# A minibinder against a Bacteroidota copper chaperone

The binder covers a strand surface of a copper chaperone from Bacteroidota, where nonpolar side chains lie beside an arginine, together with an aspartate-rich loop and a loop near the C-terminus. It is a three-helix minibinder of 79 residues.

Target sequence: MIEVFKTNVHDRFIADVILTRLNESLPGCIMNFDLSDCDRILRICSADELNHEAVKDILTGYGYTIEILEDIPAAYIRPLAVS

Starting binder sequence: HRLAEKLKRIRILAYKFAGMLSPNGPVEASDEDVAMFALYVRRFFRKHGIELSEGLMGRALSIFRRIHSRVMGELRARQ

Computed backbone of the complex, before any changes:
């Protein structure tokens, strides 16, 4: 599965340090940052269900913010018309 | 709702789909990768009651090609 996170990481060196720590905590996951994205994306590919709390704990431990970007609230996607 | 919010969702879907068919494939997305992404995006928005216009779909495919190249480039640089 692929999980996509919004972060406030903007330095490539810091991103690489964080990736090293994440690899230690979540072995077997393939991860990358896209710091050119306006949301400074962290992308994690995992064979199994990803422990989101472990990811959040690591980024907040380095002093950065992180939020999962999956289902957009209904305000962004119009509901199907009933009648 | 605003076009910008649909484009943001499309970006997220592109990151989720990039490399899914060919994790060791070329940096440039193949025609098959693009065609499968188009189906993926349409299915996703349809689940939420939204049909994408042809114009927005064309923009979605451009976004996917760019993001796919970035993801695959990053993954190859780490090998």
């Amino acid at each position: 599965m692929i999980e996509v996170f919004k972060t406030n990481v903007h330095d490539r060196f810091i991103a690489d340090v964080i990736l090293t720590r994440l690899n230690e905590s979540l072995p077997g996951c393939i991860m990358n940052f896209d710091l050119s994205d306006c949301d400074r994306i962290l992308r994690i590919c995992s064979a199994d269900e990803l422990n989101h709390e472990a990811v959040k704990d690591i980024l907040t431990g380095y002093g950065y913010t992180i939020e999962i970007l999956e289902d957009i609230p209904a305000a962004y996607i119009r509901p199907l018309a009933v009648s | 709702h605003r076009l910008a919010e649909k484009l943001k969702r499309i970006r997220i879907l592109a990151y989720k789909f990039a490399g899914m068919l060919s994790p060791n494939g070329p940096v440039e997305a193949s025609d098959e990768d693009v065609a499968m992404f188009a189906l993926y995006v349409r299915r996703f928005f349809r689940k939420h009651g939204i049909e994408l216009s042809e114009g927005l779909m064309g923009r979605a495919l451009s976004i996917f090609r760019r993001i796919h190249s970035r993801v695959m480039g990053e993954l190859r640089a780490r090998q």

All structures and effects on binding described here are computed predictions, with no laboratory measurement behind them. Each design is made from and compared with the baseline, the best design so far. Residues belong to the binder unless marked as the target's.

## Design 1: Glu5Tyr, Tyr15Glu, Ile50Leu

These substitutions give a predicted loss and are dropped. In helix 1, Tyr15 rests against target Val4 and Ile41 and hydrogen-bonds to target Asp34 and Asp37. Glutamate would probably repel those aspartates, although the variant cannot be placed reliably.

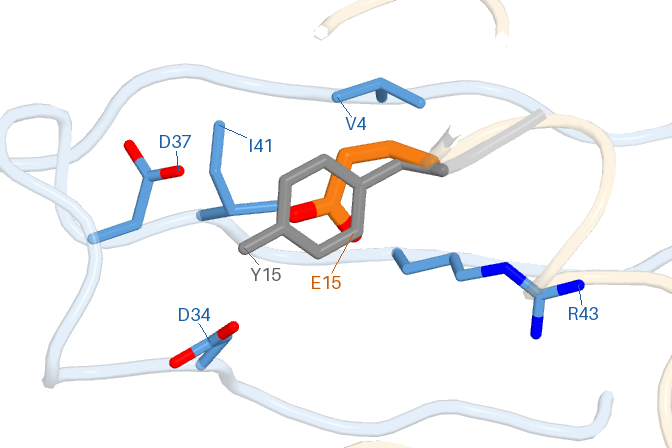
Tyr15Glu overlaid on the earlier pose, with the old side chain gray, the new one orange and target residues, including Asp34 and Asp37, blue. Dashes in these pictures mark polar contacts in a single prediction; the text follows the consensus of the predictions, so the two can differ.

## Design 2: Glu5Asp, Asp33Glu, Arg78Gln

This design ranks better and becomes the baseline. Arg78, in helix 3, pairs with target Asp16 but lies near the positive target Arg12. Neutral glutamine instead hydrogen-bonds to the backbone of target Met31, plausibly relieving repulsion. Position 5 loses contact with target Tyr76, while position 33 stays outside the interface.

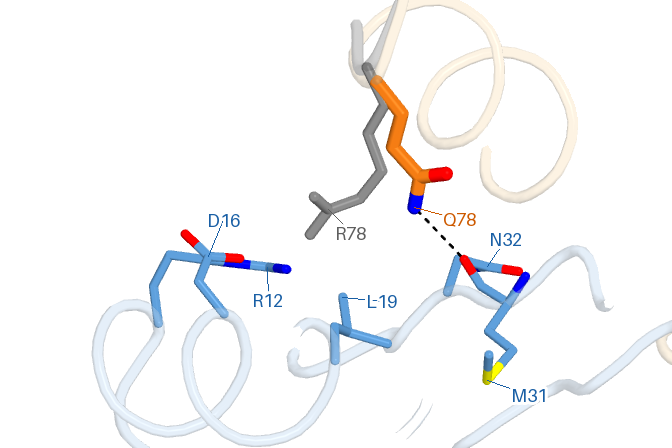
Arg78Gln with target Arg12, Asp16 and Met31.

## Design 3: His48Trp, Glu74Trp

The prediction is essentially unchanged, so the baseline stays. In helix 2, position 48 loses its contact with target Ile77. In helix 3, Trp74 gives up a salt bridge to target Arg12 but lies against target Asn32 and Arg43, which may compensate.

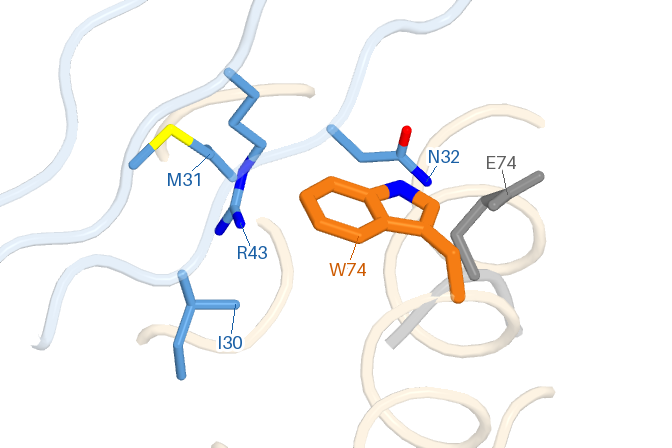
Glu74Trp with target Asn32 and Arg43, the old binder overlaid on the new pose.

## Design 4: Asp5Met, Arg9Val

The pair is expected to enhance affinity and is kept. Where Asp5 has no steady partner, Met5 reaches target Pro73, Ala75 and Tyr76. Position 9 exchanges target Ile72 for target Pro73 and Tyr76. Nonpolar side chains on helix 1 seem to suit this largely hydrophobic stretch, though neither substitution is tested alone.

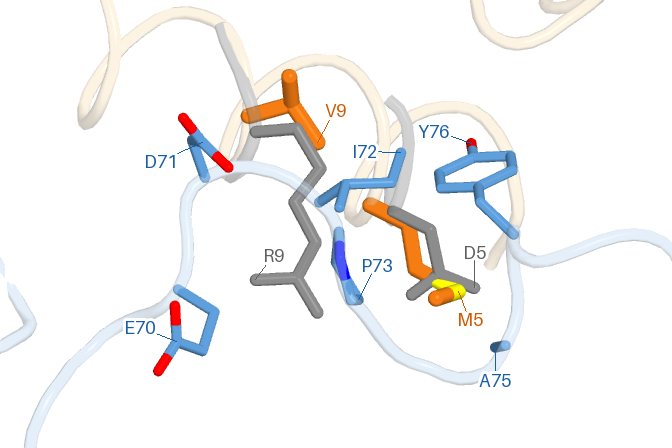
Arg9Val and Asp5Met with target Ile72, Pro73, Ala75 and Tyr76.

## Design 5: Ala35Glu, Gly55Glu

The result is a poorer predicted binder and is set aside. Neither position, in helices 2 and 3 respectively, touches the target consistently before or after, so the contacts offer no explanation.

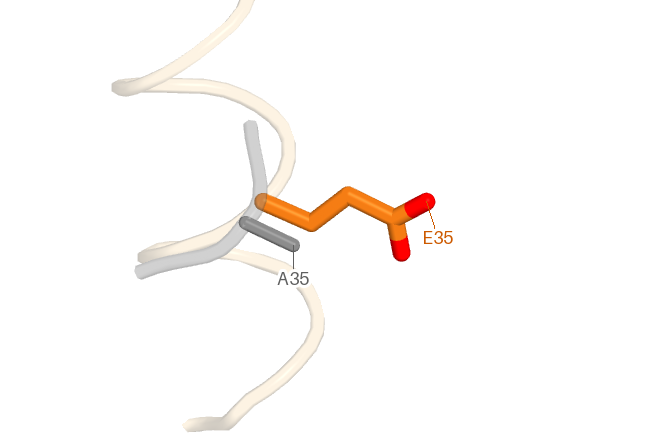
Ala35Glu, with no target residue near enough to draw.

## Design 6: Met5Asp, Ser22Asp, Gly25Ser

This combination comes out behind in the prediction. Asp5 retains target Tyr76 but loses target Pro73 and Ala75, while loop positions 22 and 25 remain without partners. Reduced packing may contribute, but so may altered loop geometry.

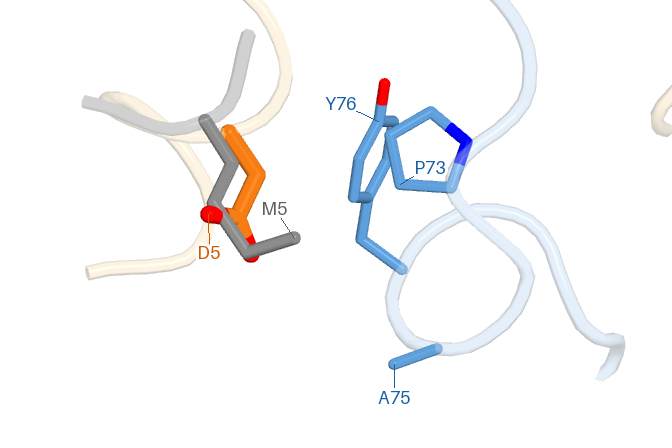
Met5Asp with target Pro73, Ala75 and Tyr76.

## Design 7: Tyr15Ile, Lys16Ala, Glu74Asp

A large predicted loss follows, with no dependable binding geometry. Isoleucine lacks the tyrosine hydroxyl, alanine cannot reproduce the salt bridge from Lys16 in helix 1 to target Asp71, and aspartate has less reach toward target Arg12. Any of these could matter.

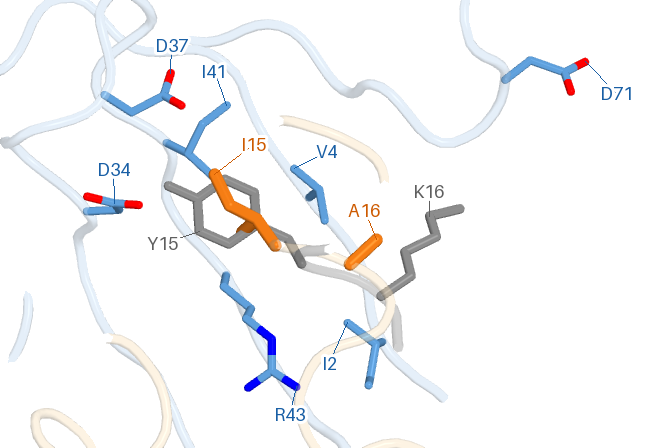
Tyr15Ile and Lys16Ala with target Val4, Asp34, Asp37 and Asp71.

## Design 8: Tyr15Ile, His48Met, Val71Glu

The design ranks far worse. Ile15 still touches target Val4, Ile41 and Arg43, but the hydrogen bonds to target Asp34 and Asp37 disappear. Glu71, in helix 3, hydrogen-bonds to target Asn32 yet brings negative charge beside target Asp34. Both changes appear ill suited to the acidic patch. Position 48 shifts from target Ile72 to target Tyr76.

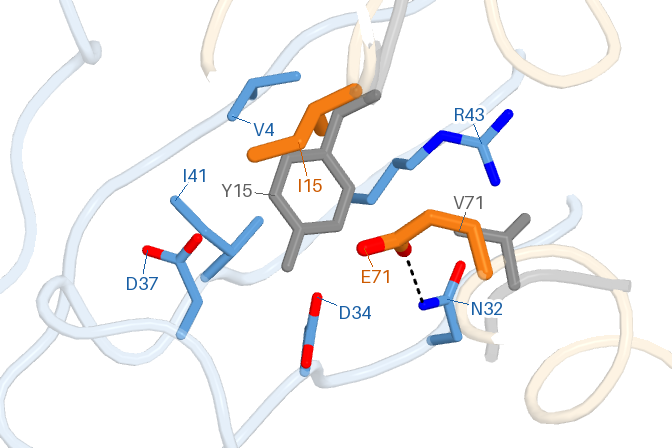
Tyr15Ile and Val71Glu with target Asn32, Asp34, Asp37 and Arg43.

## Design 9: Asn24Lys, Tyr40Arg, Phe44Gln

Together these give a predicted gain and are carried forward. In helix 2, Phe44 lies against target Asp71 and Ile72, whereas glutamine hydrogen-bonds to the backbone of that aspartate. Lys24 and Arg40 make no steady contact, although their positive charge may complement the acidic target from a distance.

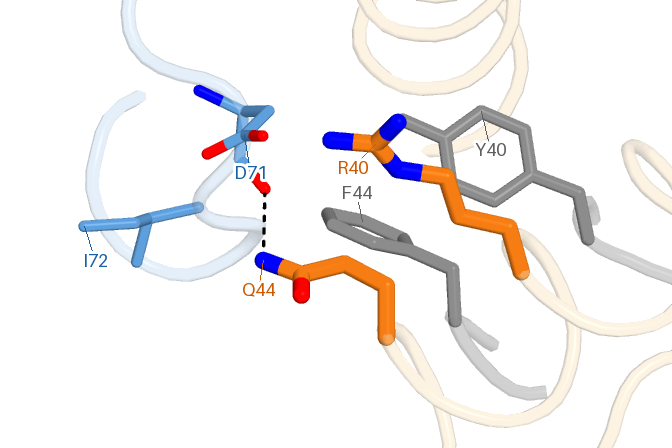
Phe44Gln and Tyr40Arg with target Asp71 and Ile72.

## Design 10: Met5Glu, Ala18Leu

This pair comes out ahead in the prediction and sets the new baseline. At the end of helix 1, Leu18 packs against target Arg43, and the backbone hydrogen bond to that arginine passes from position 18 to Gly19. Met20 now meets target Ile30, and Arg40 pairs with target Asp71. Glu5 gives up methionine's contacts with target Tyr76 and Ile77 and only grazes target Ala74, suggesting that packing at position 5 is dispensable here.

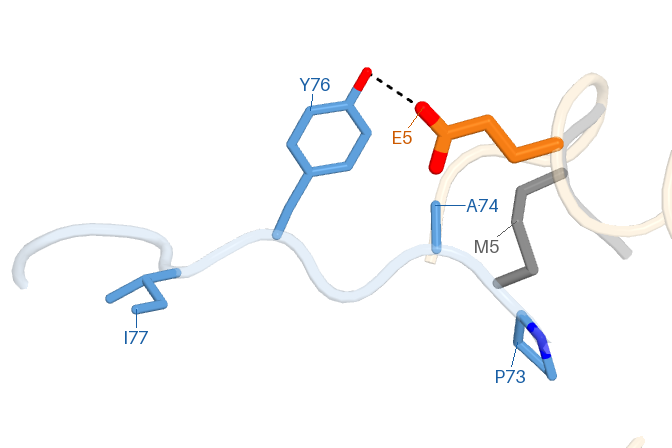
Met5Glu with target Ala74, Tyr76 and Ile77.

## Design 11: Lys16Val, Arg40Lys, Glu74His

These substitutions are expected to reduce affinity sharply, and the variant has no reliable placement. All three original residues form salt bridges: Lys16 and Arg40 with target Asp71, Glu74 with target Arg12. Only position 40 keeps its charge, so weaker charge pairing is a plausible cause.

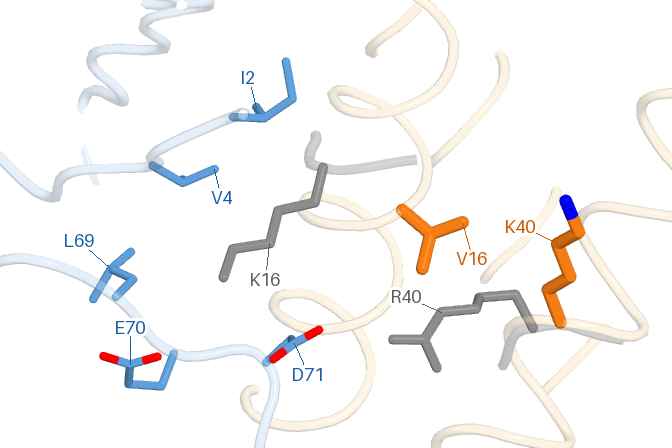
Lys16Val and Arg40Lys overlaid on the earlier pose, with target Val4 and Asp71.

## Design 12: Arg11Tyr, Lys16Leu, Gly19Ser

This is a far poorer predicted binder, and its orientation is uncertain. In the baseline, Arg11 on helix 1 bridges target Asp37 and Asp39. Replacing it along with Lys16 removes positive partners for two acidic regions, which probably hurts. Serine might also disturb the loop where Gly19 meets target Arg43.

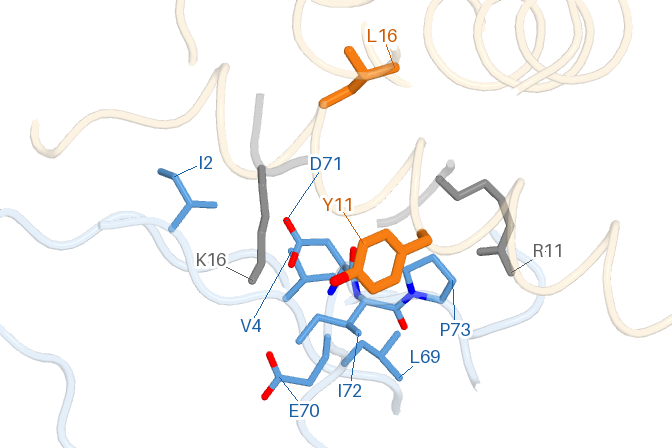
Arg11Tyr and Lys16Leu overlaid on the earlier pose, with target Val4, Leu69 and Asp71.

## Design 13: His1Gln, Glu5Gln, Leu18Ile

The design ranks level with the baseline and is not adopted. Position 1 still has no partner, position 5 still grazes target Ala74, and isoleucine takes over the contact with target Arg43. Either branched side chain appears acceptable at position 18.

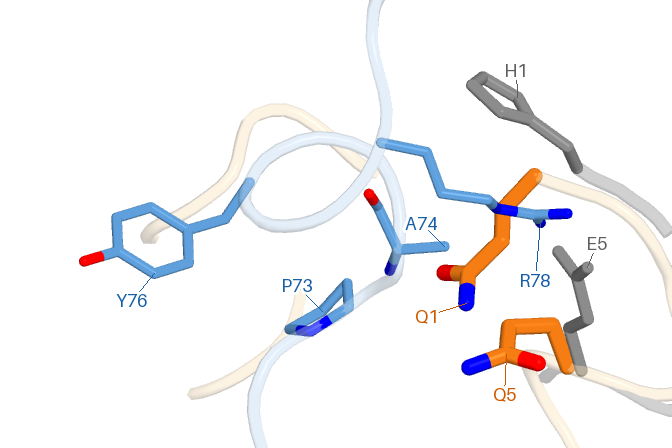
Glu5Gln and His1Gln with target Pro73, Ala74 and Tyr76.

## Design 14: Glu5Arg, Tyr15Arg, Arg40Pro

The predicted loss is large, and no trustworthy pose emerges. Arginine at position 15 could complement the target's aspartates but lacks tyrosine's aromatic ring. Proline removes the charge that pairs with target Asp71 and may distort helix 2. These effects cannot be separated from the charge reversal at position 5.

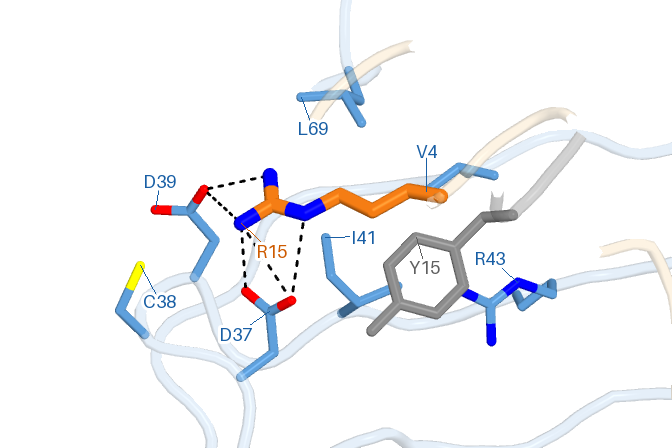
Tyr15Arg with target Val4, Asp37, Ile41 and Arg43.

## Design 15: Lys16Arg, Glu74Phe, Leu75Phe

This design falls far behind in the prediction. Arg16 keeps the salt bridge to target Asp71 and adds hydrogen bonds to the backbone of target Ile2 and Leu69, while Phe75 makes fuller contact with target Ile30 and Asn32. However, Phe74 trades the salt bridge with target Arg12 for packing, and Val9 and Ile12 lose target Asp71. A shift of helix 1 may outweigh the additions.

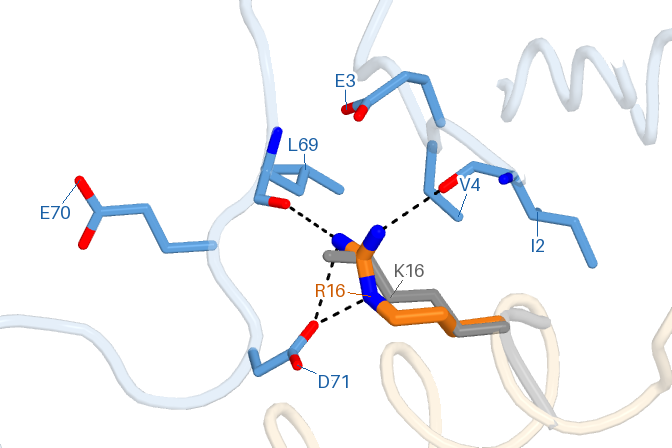
Lys16Arg with target Ile2, Leu69 and Asp71.

## Design 16: Leu13Phe, Leu18Gly, Val71Ile

Predicted binding is much poorer. Phe13 preserves contact with target Asp71 and Ile71 settles against target Arg43, but Gly18 scarcely reaches that arginine. Glycine removes leucine's packing and may loosen helix 1, consistent with Ile12 losing target Glu70 and Asp71, although the other substitutions could contribute.

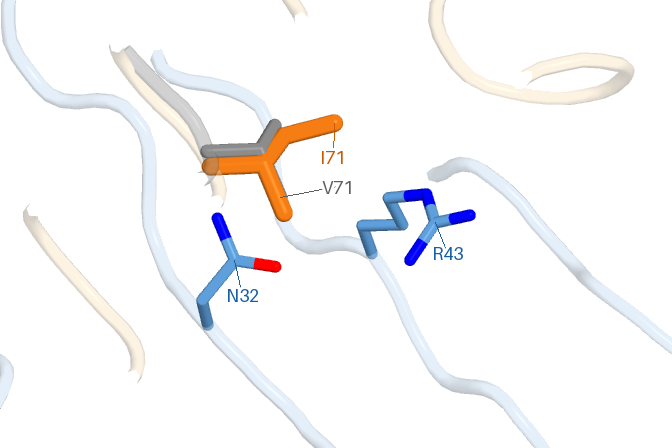
Val71Ile with target Asn32 and Arg43.

## Design 17: Val9Met, Ile50Leu

Neither gain nor loss is predicted, and the baseline stands. Met9 exchanges target Pro73 for target Ile72, and loop residue Leu50 only brushes that proline. Lys16 gains a salt bridge to target Glu70 as Arg40 loses its bridge to target Asp71, so the changes may cancel.

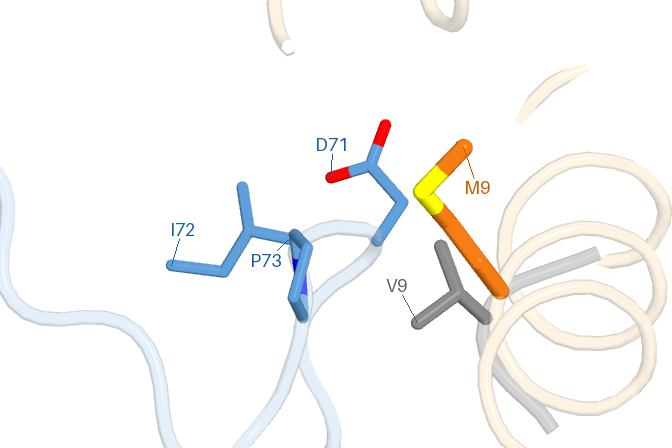
Val9Met with target Asp71, Ile72 and Pro73.

## Design 18: Lys8Arg, Lys16Arg

The pair ranks worse and is discarded. Arg8 turns a marginal contact with target Asp39 into a salt bridge. Arg16 retains target Asp71 and hydrogen-bonds to the backbone of target Ile2, but loses lysine's packing against target Val4, as in design 15. That packing may matter more than the added polar contacts.

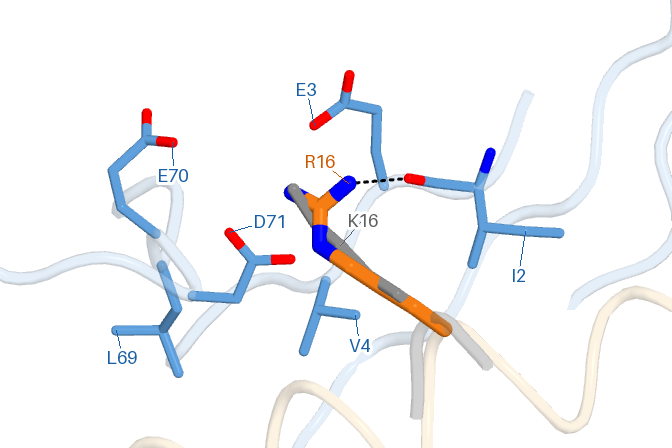
Lys16Arg with target Ile2, Val4 and Asp71.

## What this target wants from a binder

Design 10 is the best overall, ranking far better than the start, with a confidently predicted interface. It carries Arg9Val, Ala18Leu, Asn24Lys, Asp33Glu, Tyr40Arg, Phe44Gln and Arg78Gln, with position 5 back at glutamate.

Final binder sequence: HRLAEKLKVIRILAYKFLGMLSPKGPVEASDEEVAMFALRVRRQFRKHGIELSEGLMGRALSIFRRIHSRVMGELRAQQ

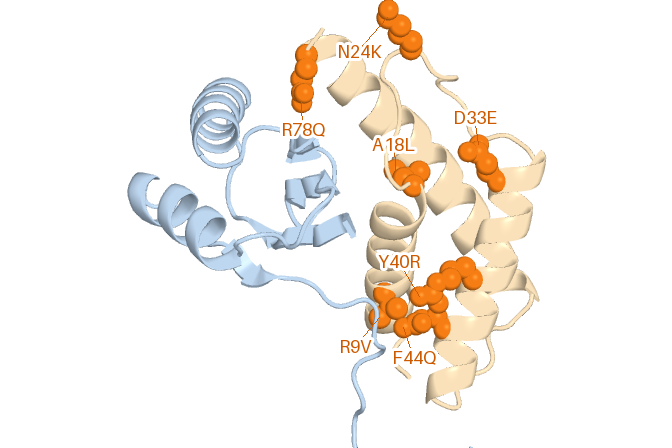
The final complex, with the target pale blue, the binder pale orange and side chains that differ from the start as orange spheres.

The predictions favor an interface centered on helix 1. Tyr15 offers a ring to the target's strands and a hydroxyl to target Asp34 and Asp37. Arg11 pairs with the acidic loop, Lys16 spans target Val4 and Asp71, and leucine or isoleucine at position 18 covers target Arg43. Nonpolar residues at positions 9, 12 and 13 line the target's C-terminal loop.

Around this center, the favored design surrounds target Asp71 with Arg40 and Gln44, pairs Arg70 with target Asp34, and places neutral Gln78 by target Met31. Glu74 pairs with target Arg12, although tryptophan is tolerated there in one combination.

Because substitutions always come in groups, these preferences remain inferences. The predictions disfavor replacing Tyr15 or Lys16, even with arginine, reducing position 18 to glycine, and putting negative charge beside target Asp34.